The surface covered by this nanobody is one face of a helix, with hydrophobic side chains set among charged ones, together with nearby loops. It belongs to an acylphosphatase-like domain-containing protein from Methanomicrobiales. All structures here are computed, and each effect on binding comes from a calculation rather than an experiment.

Target sequence: MKRVKIISKGYVQGVGYREHVRNATFRKNISGYVQYLESDDVEIIAEGQESDLRNFIKEINVSEYPIDVQDMNVTWQEPTGDLKKFEIIRGDKDQELFELIDVAVTRLCRVFENTSMNQEK

Starting nanobody: QVQLQESGGGLVQAGGSLRLSCTYSGQIENILFVGWFRQAPGKERETVATIFPGLNLTQYADAVKGRFTISRDNAKDTVYLEMNSLKPEDTAVYYCASRSMSGSSLRYTNWGQGTQVTVSS

The two are predicted to dock like this:
């Protein structure tokens, strides 16, 4: 069992990145959490087998609109064994709702834009 | 570039009403969301209400729901915040801001100068 602390930087808050990170734990034995920092960065704590963690680190280093990870600081640490599942630490419920709607509308508009460009060919 | 200008702030007694206006110009066809934000002294700026003008889709912070209404007038390129049943805790500088789908950012990048709203008891 290994533990990693990751600080993701770039366009990573308010863009659905926390959900992307949680989804990247799917079918991996990873516990931990992801949360927003005051610095506009995202903190991820993950514990699991080193091979699973290395694959997880690759999968969360993503640049797919609207998410754009521009830098990741990865620090390996001693495992605690206290983490039971992987969770998103959420903030104020109003801000969570604003983000959910904002991301959904943005992704929908991106789909329409791409469809229009294809028809011009 | 999108330019934003707020108006309509002022001093009002508790229980009173104000209507803020946010007029936008420039490349306005790229606007995806317009929002009203506020910042009280010593506090972090918070989202009050947002609108997606394409579908007239609105969202509100719990603290203002039922009292504030965000709306648009596309003929005047203006977004309004109608504030009713005002309370002293609504005292803040109010900002309008917009964001677009262009680039790699979902951040509100175009901001007005702010307008002071003061609610006396």
């Amino acid at each position: 069992m290994k533990r990693v602390k990751i600080i993701s930087k770039g366009y990573v808050q308010g863009v659905g990145y926390r959900e992307h990170v949680r989804n990247a734990t799917f079918r991996k034995n990873i516990s931990g959490y992801v949360q927003y920092l005051e610095s506009d960065d995202v903190e991820i704590i993950a514990e699991g087998q080193e091979s699973d963690l290395r694959n997880f680190i690759k999968e969360i280093n993503v640049s797919e609109y609207p998410i754009d990870v521009q830098d990741m600081n990865v620090t390996w640490q001693e495992p605690t064994g206290d983490l039971k599942k992987f969770e998103i630490i959420r903030g104020d419920k109003d801000q969570e709702l604003f983000e959910l709607i904002d991301v959904a509308v943005t992704r929908l508009c991106r789909v329409f834009e791409n469809t229009s460009m294809n028809q011009e060919k | 570039q999108v330019q934003l200008q707020e108006s309509g702030g002022g001093l009002v007694q508790a229980g009173g009403s104000l209507r803020l206006s946010c007029t936008y110009s420039g490349q306005i066809e790229n606007i995806l969301f317009v929002g009203w934000f506020r910042q009280a002294p010593g506090k972090e700026r918070e989202t009050v209400a947002t609108i997606f003008p394409g579908l007239n889709l609105t969202q509100y912070a719990d603290a203002v729901k039922g009292r504030f209404t965000i709306s648009r007038d596309n003929a005047k390129d203006t977004v309004y915040l109608e504030m009713n049943s005002l309370k002293p805790e609504d005292t803040a500088v109010y900002y309008c801001a917009s964001r677009s789908m262009s680039g790699s950012s979902l951040r509100y990048t175009n901001w007005g100068q702010g307008t002071q709203v003061t609610v006396s008891s």

Residues are numbered sequentially along each chain, not by an antibody scheme. In the starting design, the binder's Thr47, Thr50 and Gln59 gather around target Phe98, while its Phe33 and Phe52 meet target Val105 further along the helix. The binder's CDR3 loop reaches both the helix and the target loops carrying Tyr11, Val15, Tyr65 and Pro66.

## Trial 1: Position 105

The first mutation is glycine in place of Ser105, a CDR3 residue that rests against target Tyr11. The variant ranks better and becomes the best design so far. Gly105 makes a backbone hydrogen bond to target Tyr65, and binder Leu106 gains contact with target Asp102. Removing the side chain may let the loop settle closer.

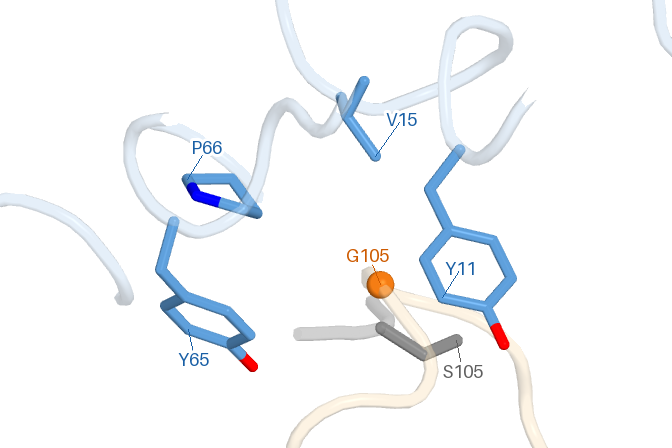
Glycine in place of binder Ser105, with the old side chain gray, the new residue orange, and target Tyr11, Val15, Tyr65 and Pro66 blue. In every panel, a dashed line is a polar contact in that particular model; the text follows the consensus of the predictions, so the two can differ.

## Trial 2: Positions 33 and 102

The binder receives tyrosine in place of Phe33 and alanine in place of Ser102. Phe33, in CDR1, lies against target Asp102 and Val105, and the CDR3 serine has a backbone hydrogen bond to target Tyr65. The predicted loss is large, and both are dropped. The variant cannot be placed reliably on the target, and neither mutation can be singled out.

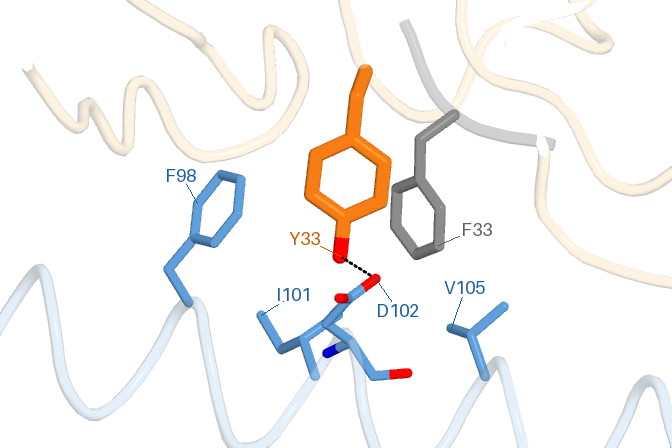
Tyrosine in place of binder Phe33, with target Phe98, Ile101, Asp102 and Val105.

## Trial 3: Position 106

This trial puts tyrosine in place of Leu106, a CDR3 residue bridging the target's loops (Val15, Pro66) and helix (Asp102, Val103, Thr106). It ranks far worse, so leucine stays. No dependable model of the complex emerges, but a long, rigid ring with a polar tip may fit poorly where a branched aliphatic group sat.

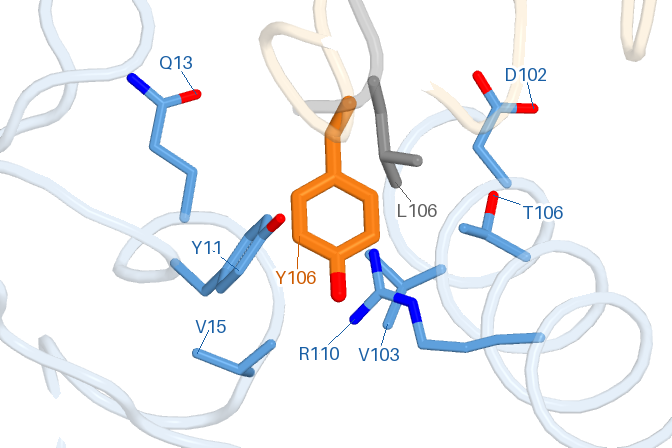
Tyrosine in place of binder Leu106, among target residues including Val15, Asp102, Val103 and Thr106.

## Trial 4: Positions 52 and 101

Leucine in place of Phe52 in CDR2 comes with alanine in place of Met101 in CDR3. The ring touches target Val105 and Cys109, and the methionine touches target Tyr65, Thr106, Cys109 and Arg110. The result is expected to be a much weaker binder and is discarded. Its position on the target is uncertain. Both mutations remove hydrophobic surface, so either could be responsible.

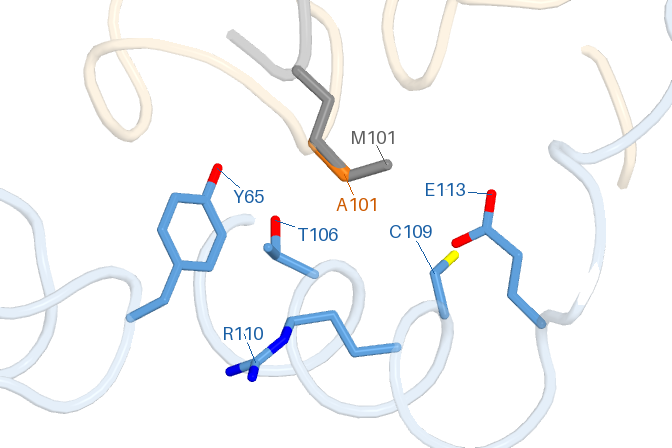
Alanine in place of binder Met101, with target Tyr65, Thr106, Cys109, Arg110 and Glu113.

## Trial 5: Positions 103 and 108

CDR3 takes methionine in place of Gly103, which grazes target Tyr65, and leucine in place of Tyr108, which has no consistent target contact. The pair is predicted to be very harmful and is not kept. No clear binding arrangement is found, and the sparse original contacts do not explain the loss.

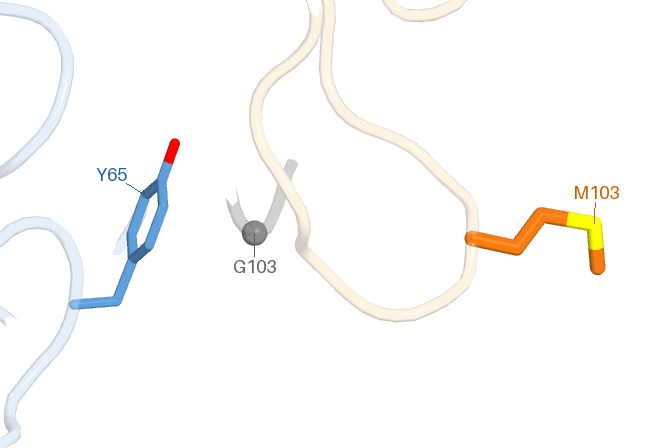
Methionine in place of binder Gly103 near target Tyr65, with the variant laid onto the earlier design's pose.

## Trial 6: Position 50

Histidine in place of Thr50 alters a CDR2 residue that sits against target Phe98. This design ranks far worse, and threonine remains. With no trustworthy complex to inspect, one can only infer that the larger, polar ring crowds the space the target's phenylalanine occupies.

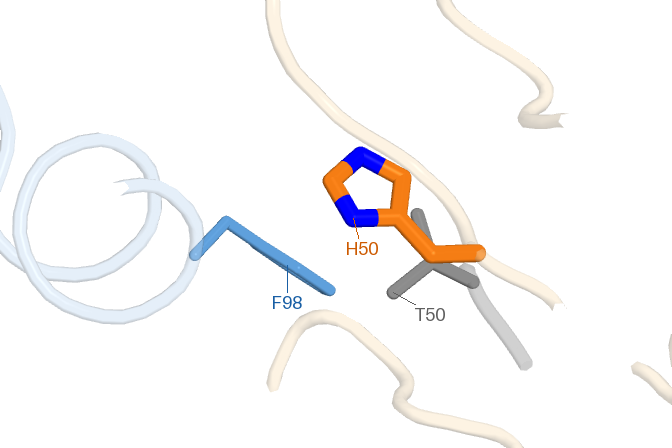
Histidine in place of binder Thr50, beside target Phe98.

## Trial 7: Position 102

The binder now carries leucine in place of Ser102, the residue with a backbone hydrogen bond to target Tyr65. The mutation is predicted to be harmless but offers no advantage, so serine stays. Leucine only brushes Tyr65, and binder Met101 gains a backbone bond to that tyrosine as Gly105 loses one. Binder Arg107 also forms a salt bridge with target Asp40. These gains and losses may cancel.

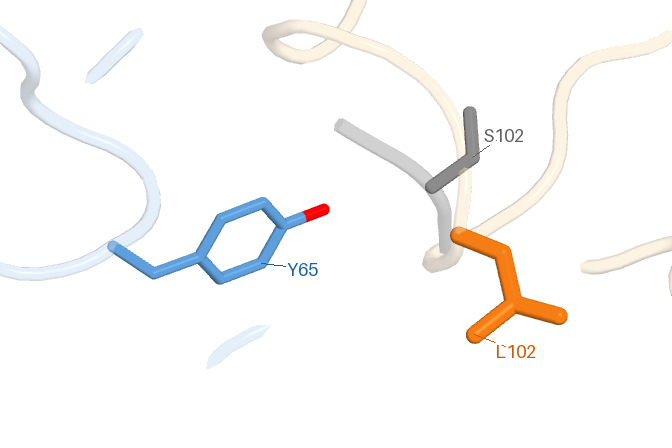
Leucine in place of binder Ser102, with target Tyr65.

## Trial 8: Position 99

Leucine in place of Arg99 replaces a CDR3 side chain that forms a salt bridge with target Asp102 and a hydrogen bond to target Thr106. A large predicted loss follows, and arginine is retained. The variant has no reliable placement, plausibly because leucine supplies neither the positive charge nor the side-chain hydrogen bond donors that suit this polar patch.

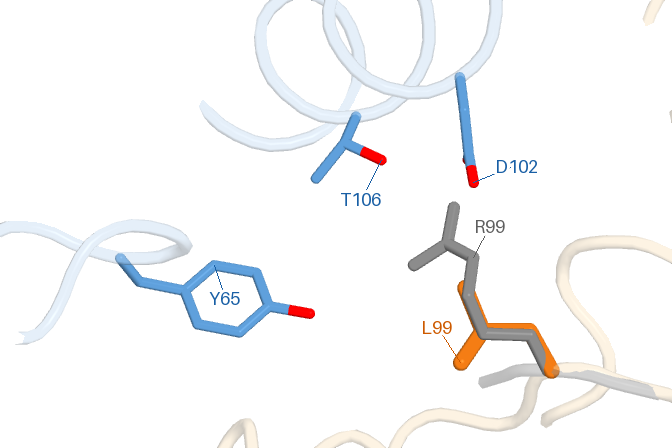
Leucine in place of binder Arg99, laid onto the earlier design's pose, with target Tyr65, Asp102 and Thr106.

## Trial 9: Positions 57 and 104

Isoleucine in place of Leu57 in CDR2 accompanies proline in place of Ser104 in CDR3. The leucine lightly touches target Ile101 and Val105, and the serine just reaches target Tyr11. The modelled interface improves, and both mutations enter the best design so far.

Pro104 now rests against Tyr11, while Ile57 remains in light contact. Binder Met101 and Gly103 gain backbone hydrogen bonds to target Tyr65, and binder Gln59 trades target Ile101 for Leu97. Proline packs well against aromatic rings and may steady the loop, but its share of the gain is not isolated.

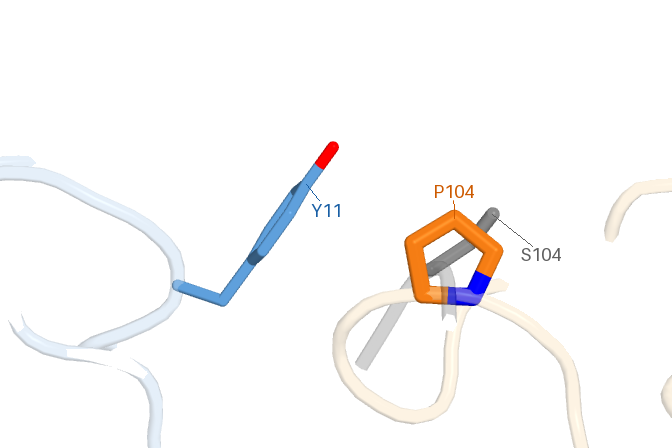
Proline in place of binder Ser104, with target Tyr11.

## Trial 10: Position 103

Next comes isoleucine in place of Gly103, which now has a backbone hydrogen bond to target Tyr65. The ranking is essentially unchanged, and glycine stays. The bond survives, suggesting room for a side chain here, although binder Gln59 loses contact with target Leu97 and binder Met101 with target Glu113.

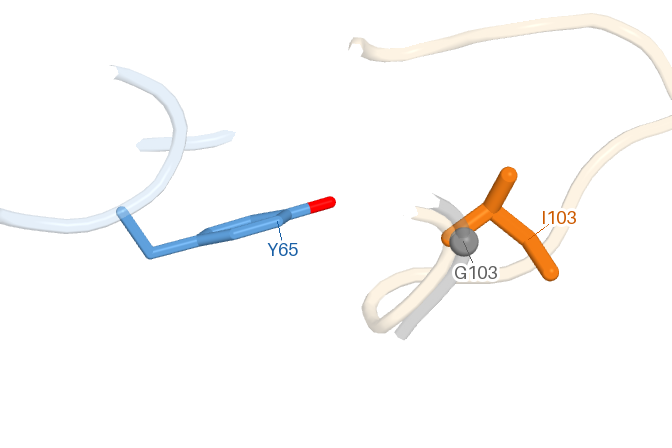
Isoleucine in place of binder Gly103, with target Tyr65.

## Trial 11: Position 103 again

Serine in place of Gly103 changes the same hydrogen bond partner of target Tyr65. This mutation is predicted to be helpful and is carried forward. The backbone bond persists and no new contact appears, so the contacts do not explain the gain. Serine may restrict the loop's flexibility while adding little bulk.

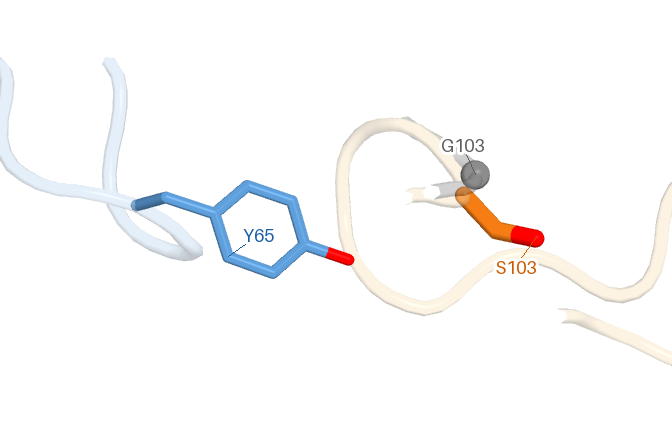
Serine in place of binder Gly103, with target Tyr65.

## Trial 12: Positions 99 and 102

The binder takes serine in place of Arg99 and aspartate in place of Ser102. The arginine bonds to target Asp102 and Thr106, whereas binder Ser102 by now only skims target Tyr65. The modelled interface deteriorates sharply, and neither is kept. Ser99 makes no steady target contact, and the new aspartate stays marginal. Loss of the salt bridge is the likely cause, in line with trial 8, though the added negative charge could contribute.

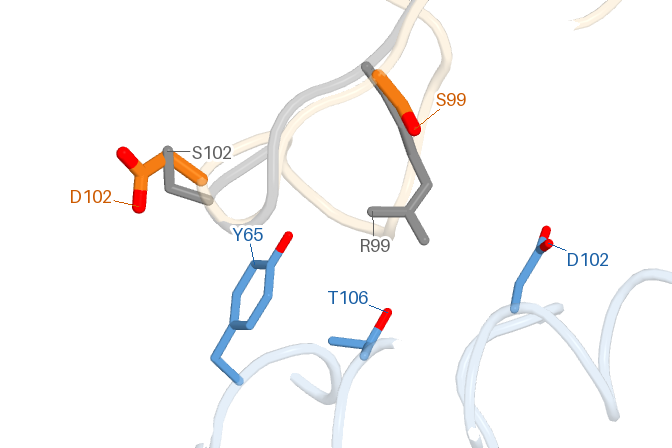
Serine in place of binder Arg99 and aspartate in place of binder Ser102, with target Tyr65, Asp102 and Thr106.

## Trial 13: Position 103 revisited

Tryptophan in place of Ser103 brings a large ring to the binder position whose backbone bonds to target Tyr65. It ranks worse, so serine remains. Trp103 touches target Tyr11, Tyr65, Pro66, Ile67 and Asp68, but the hydrogen bond disappears, as does the contact of binder Leu106 with Tyr65. The extra packing apparently fails to compensate for a disturbed loop.

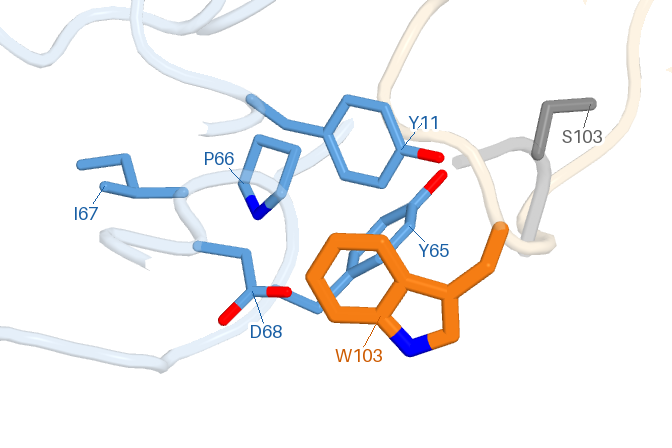
Tryptophan in place of binder Ser103, with target Tyr11, Tyr65, Pro66, Ile67 and Asp68.

## Trial 14: Position 105 again

Here the binder has tryptophan in place of Gly105, which makes only glancing contact with target Tyr11, Val15 and Pro66. The variant is expected to be a far weaker binder and is set aside. Trp105 hydrogen bonds to target Tyr11 and lies against it and Asp68, while binder Pro104 loses its contact with Tyr11. The bulky ring probably pushes the loop out of its seat.

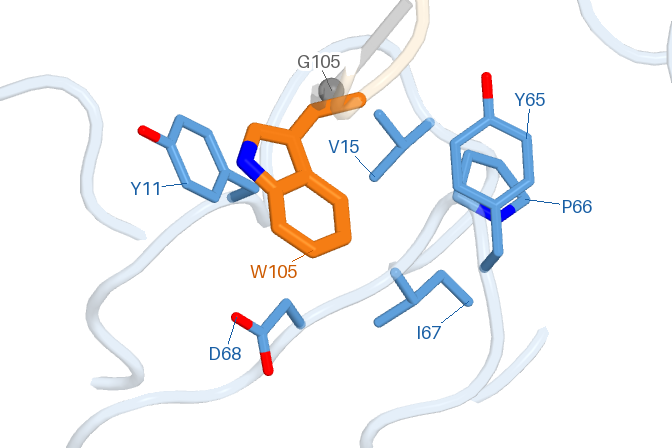
Tryptophan in place of binder Gly105, among target residues including Tyr11, Val15, Pro66 and Asp68.

## Trial 15: Position 100

Aspartate in place of Ser100 adds a charge to a CDR3 position that scarcely reaches target Tyr65. There is no clear predicted gain or loss, and serine is kept. Asp100 has no lasting target contact, which may be why the charge is tolerated. Elsewhere, binder Phe33 picks up target Ile101.

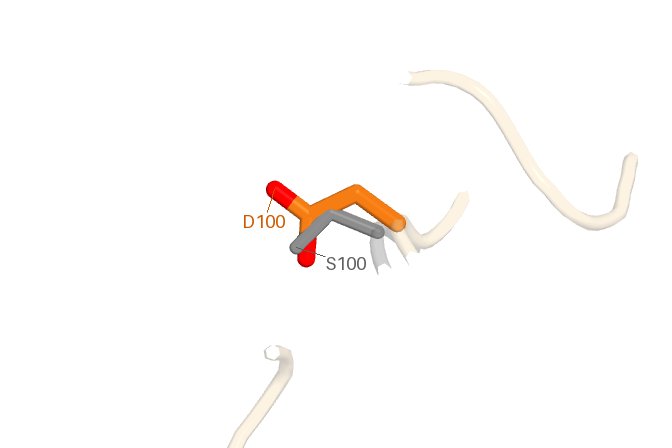
Aspartate in place of binder Ser100, with no target residue close enough to be drawn.

## Trial 16: Position 33

Tryptophan in place of Phe33 enlarges the CDR1 ring lying against target Asp102 and Val105. The mutation is predicted to be harmful and is dropped. Tryptophan keeps both contacts, but binder Leu32 loses target Cys109. The larger ring may displace its neighbour without finding any new partner itself.

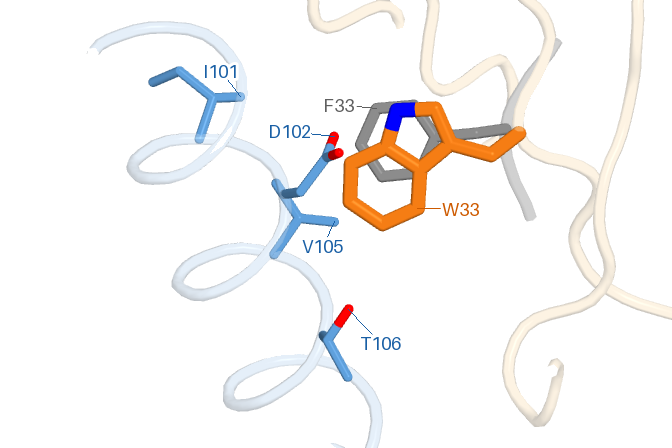
Tryptophan in place of binder Phe33, with target Ile101, Asp102, Val105 and Thr106.

## Trial 17: Position 52

Tyrosine in place of Phe52 adds a hydroxyl to the CDR2 ring touching target Val105 and Cys109. The variant is expected to be a stronger binder and becomes the best design so far. Tyr52 contacts target Ile101 and Val105, while binder Leu32 loses target Cys109 and binder Phe33 loses target Asp102. The ring may sit more favourably along the helix, although the contacts alone do not account for the gain.

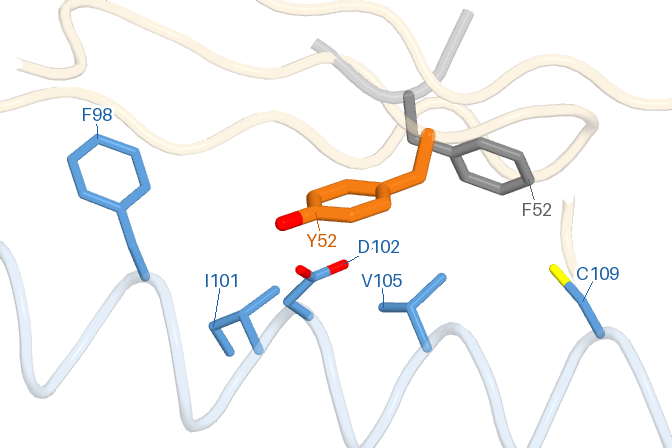
Tyrosine in place of binder Phe52, with target Phe98, Ile101, Asp102, Val105 and Cys109.

## Trial 18: Position 105 revisited

This trial puts tyrosine in place of Gly105, still in faint contact with target Tyr11, Val15 and Pro66. It ranks far worse, and glycine stays. Tyr105 presses against target Val15, Pro66 and Thr106, and binder Leu32 and Phe33 gain helix contacts. However, binder Leu106 loses target Tyr65, and binder Arg107 loses target Tyr11. As with tryptophan, bulk here seems to come at the expense of neighbouring CDR3 residues.

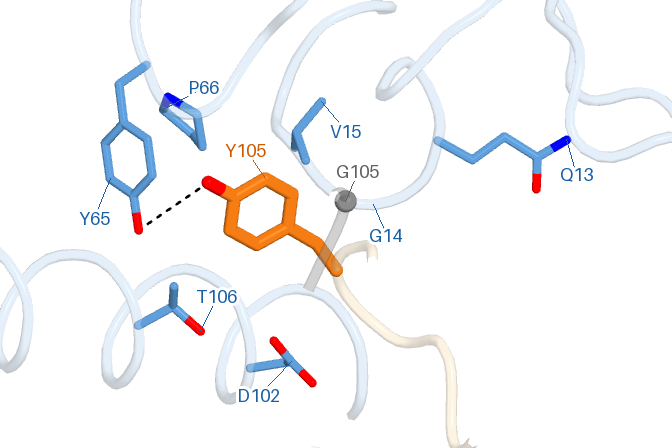
Tyrosine in place of binder Gly105, among target residues including Val15, Tyr65, Pro66 and Thr106.

## What the predictions favor

The best design overall comes from trial 17 and ranks far better than the start. It has tyrosine in place of Phe52, isoleucine in place of Leu57, serine in place of Gly103, proline in place of Ser104 and glycine in place of Ser105. Its interface is predicted with confidence.

Final nanobody: QVQLQESGGGLVQAGGSLRLSCTYSGQIENILFVGWFRQAPGKERETVATIYPGLNITQYADAVKGRFTISRDNAKDTVYLEMNSLKPEDTAVYYCASRSMSSPGLRYTNWGQGTQVTVSS

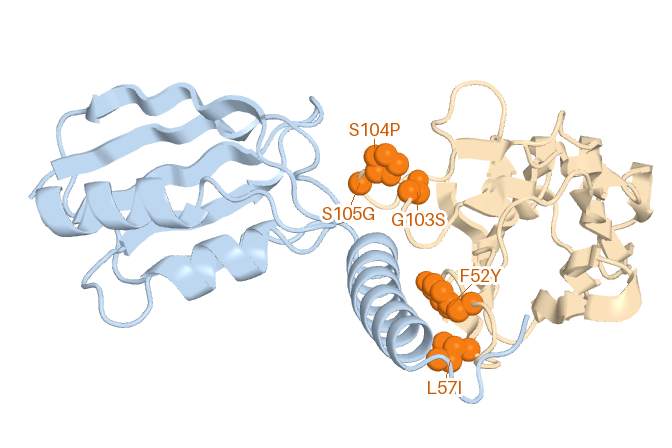
The whole final complex, with the target pale blue, the binder pale orange and the side chains that differ from the start as orange spheres.

Along the helix, the predictions favor hydrophobic packing combined with well-placed charges. Binder Arg99 pairs with target Asp102 and Thr106, and both variants lacking it rank far worse. Binder Asp62 adds a salt bridge to target Lys93, though its importance is untested. Around target Val105, the preferred binder rings are phenylalanine at 33 and tyrosine at 52. The small binder Thr50 suits target Phe98 much better than histidine does, and the long binder Met101 covers target Cys109, Arg110 and Glu113.

Against the target's loops, the predictions favor a compact CDR3: serine at 103 with a backbone bond to target Tyr65, proline at 104 (tested only alongside Ile57) against target Tyr11, glycine at 105, and leucine at 106 between loops and helix. Binder positions 100 and 102 each tolerate the one mutation tried alone. The changes to avoid are removal of Arg99, a larger side chain at 33 or 50, and large aromatic rings at 103, 105 or 106, which rank worse even when they touch more of the target.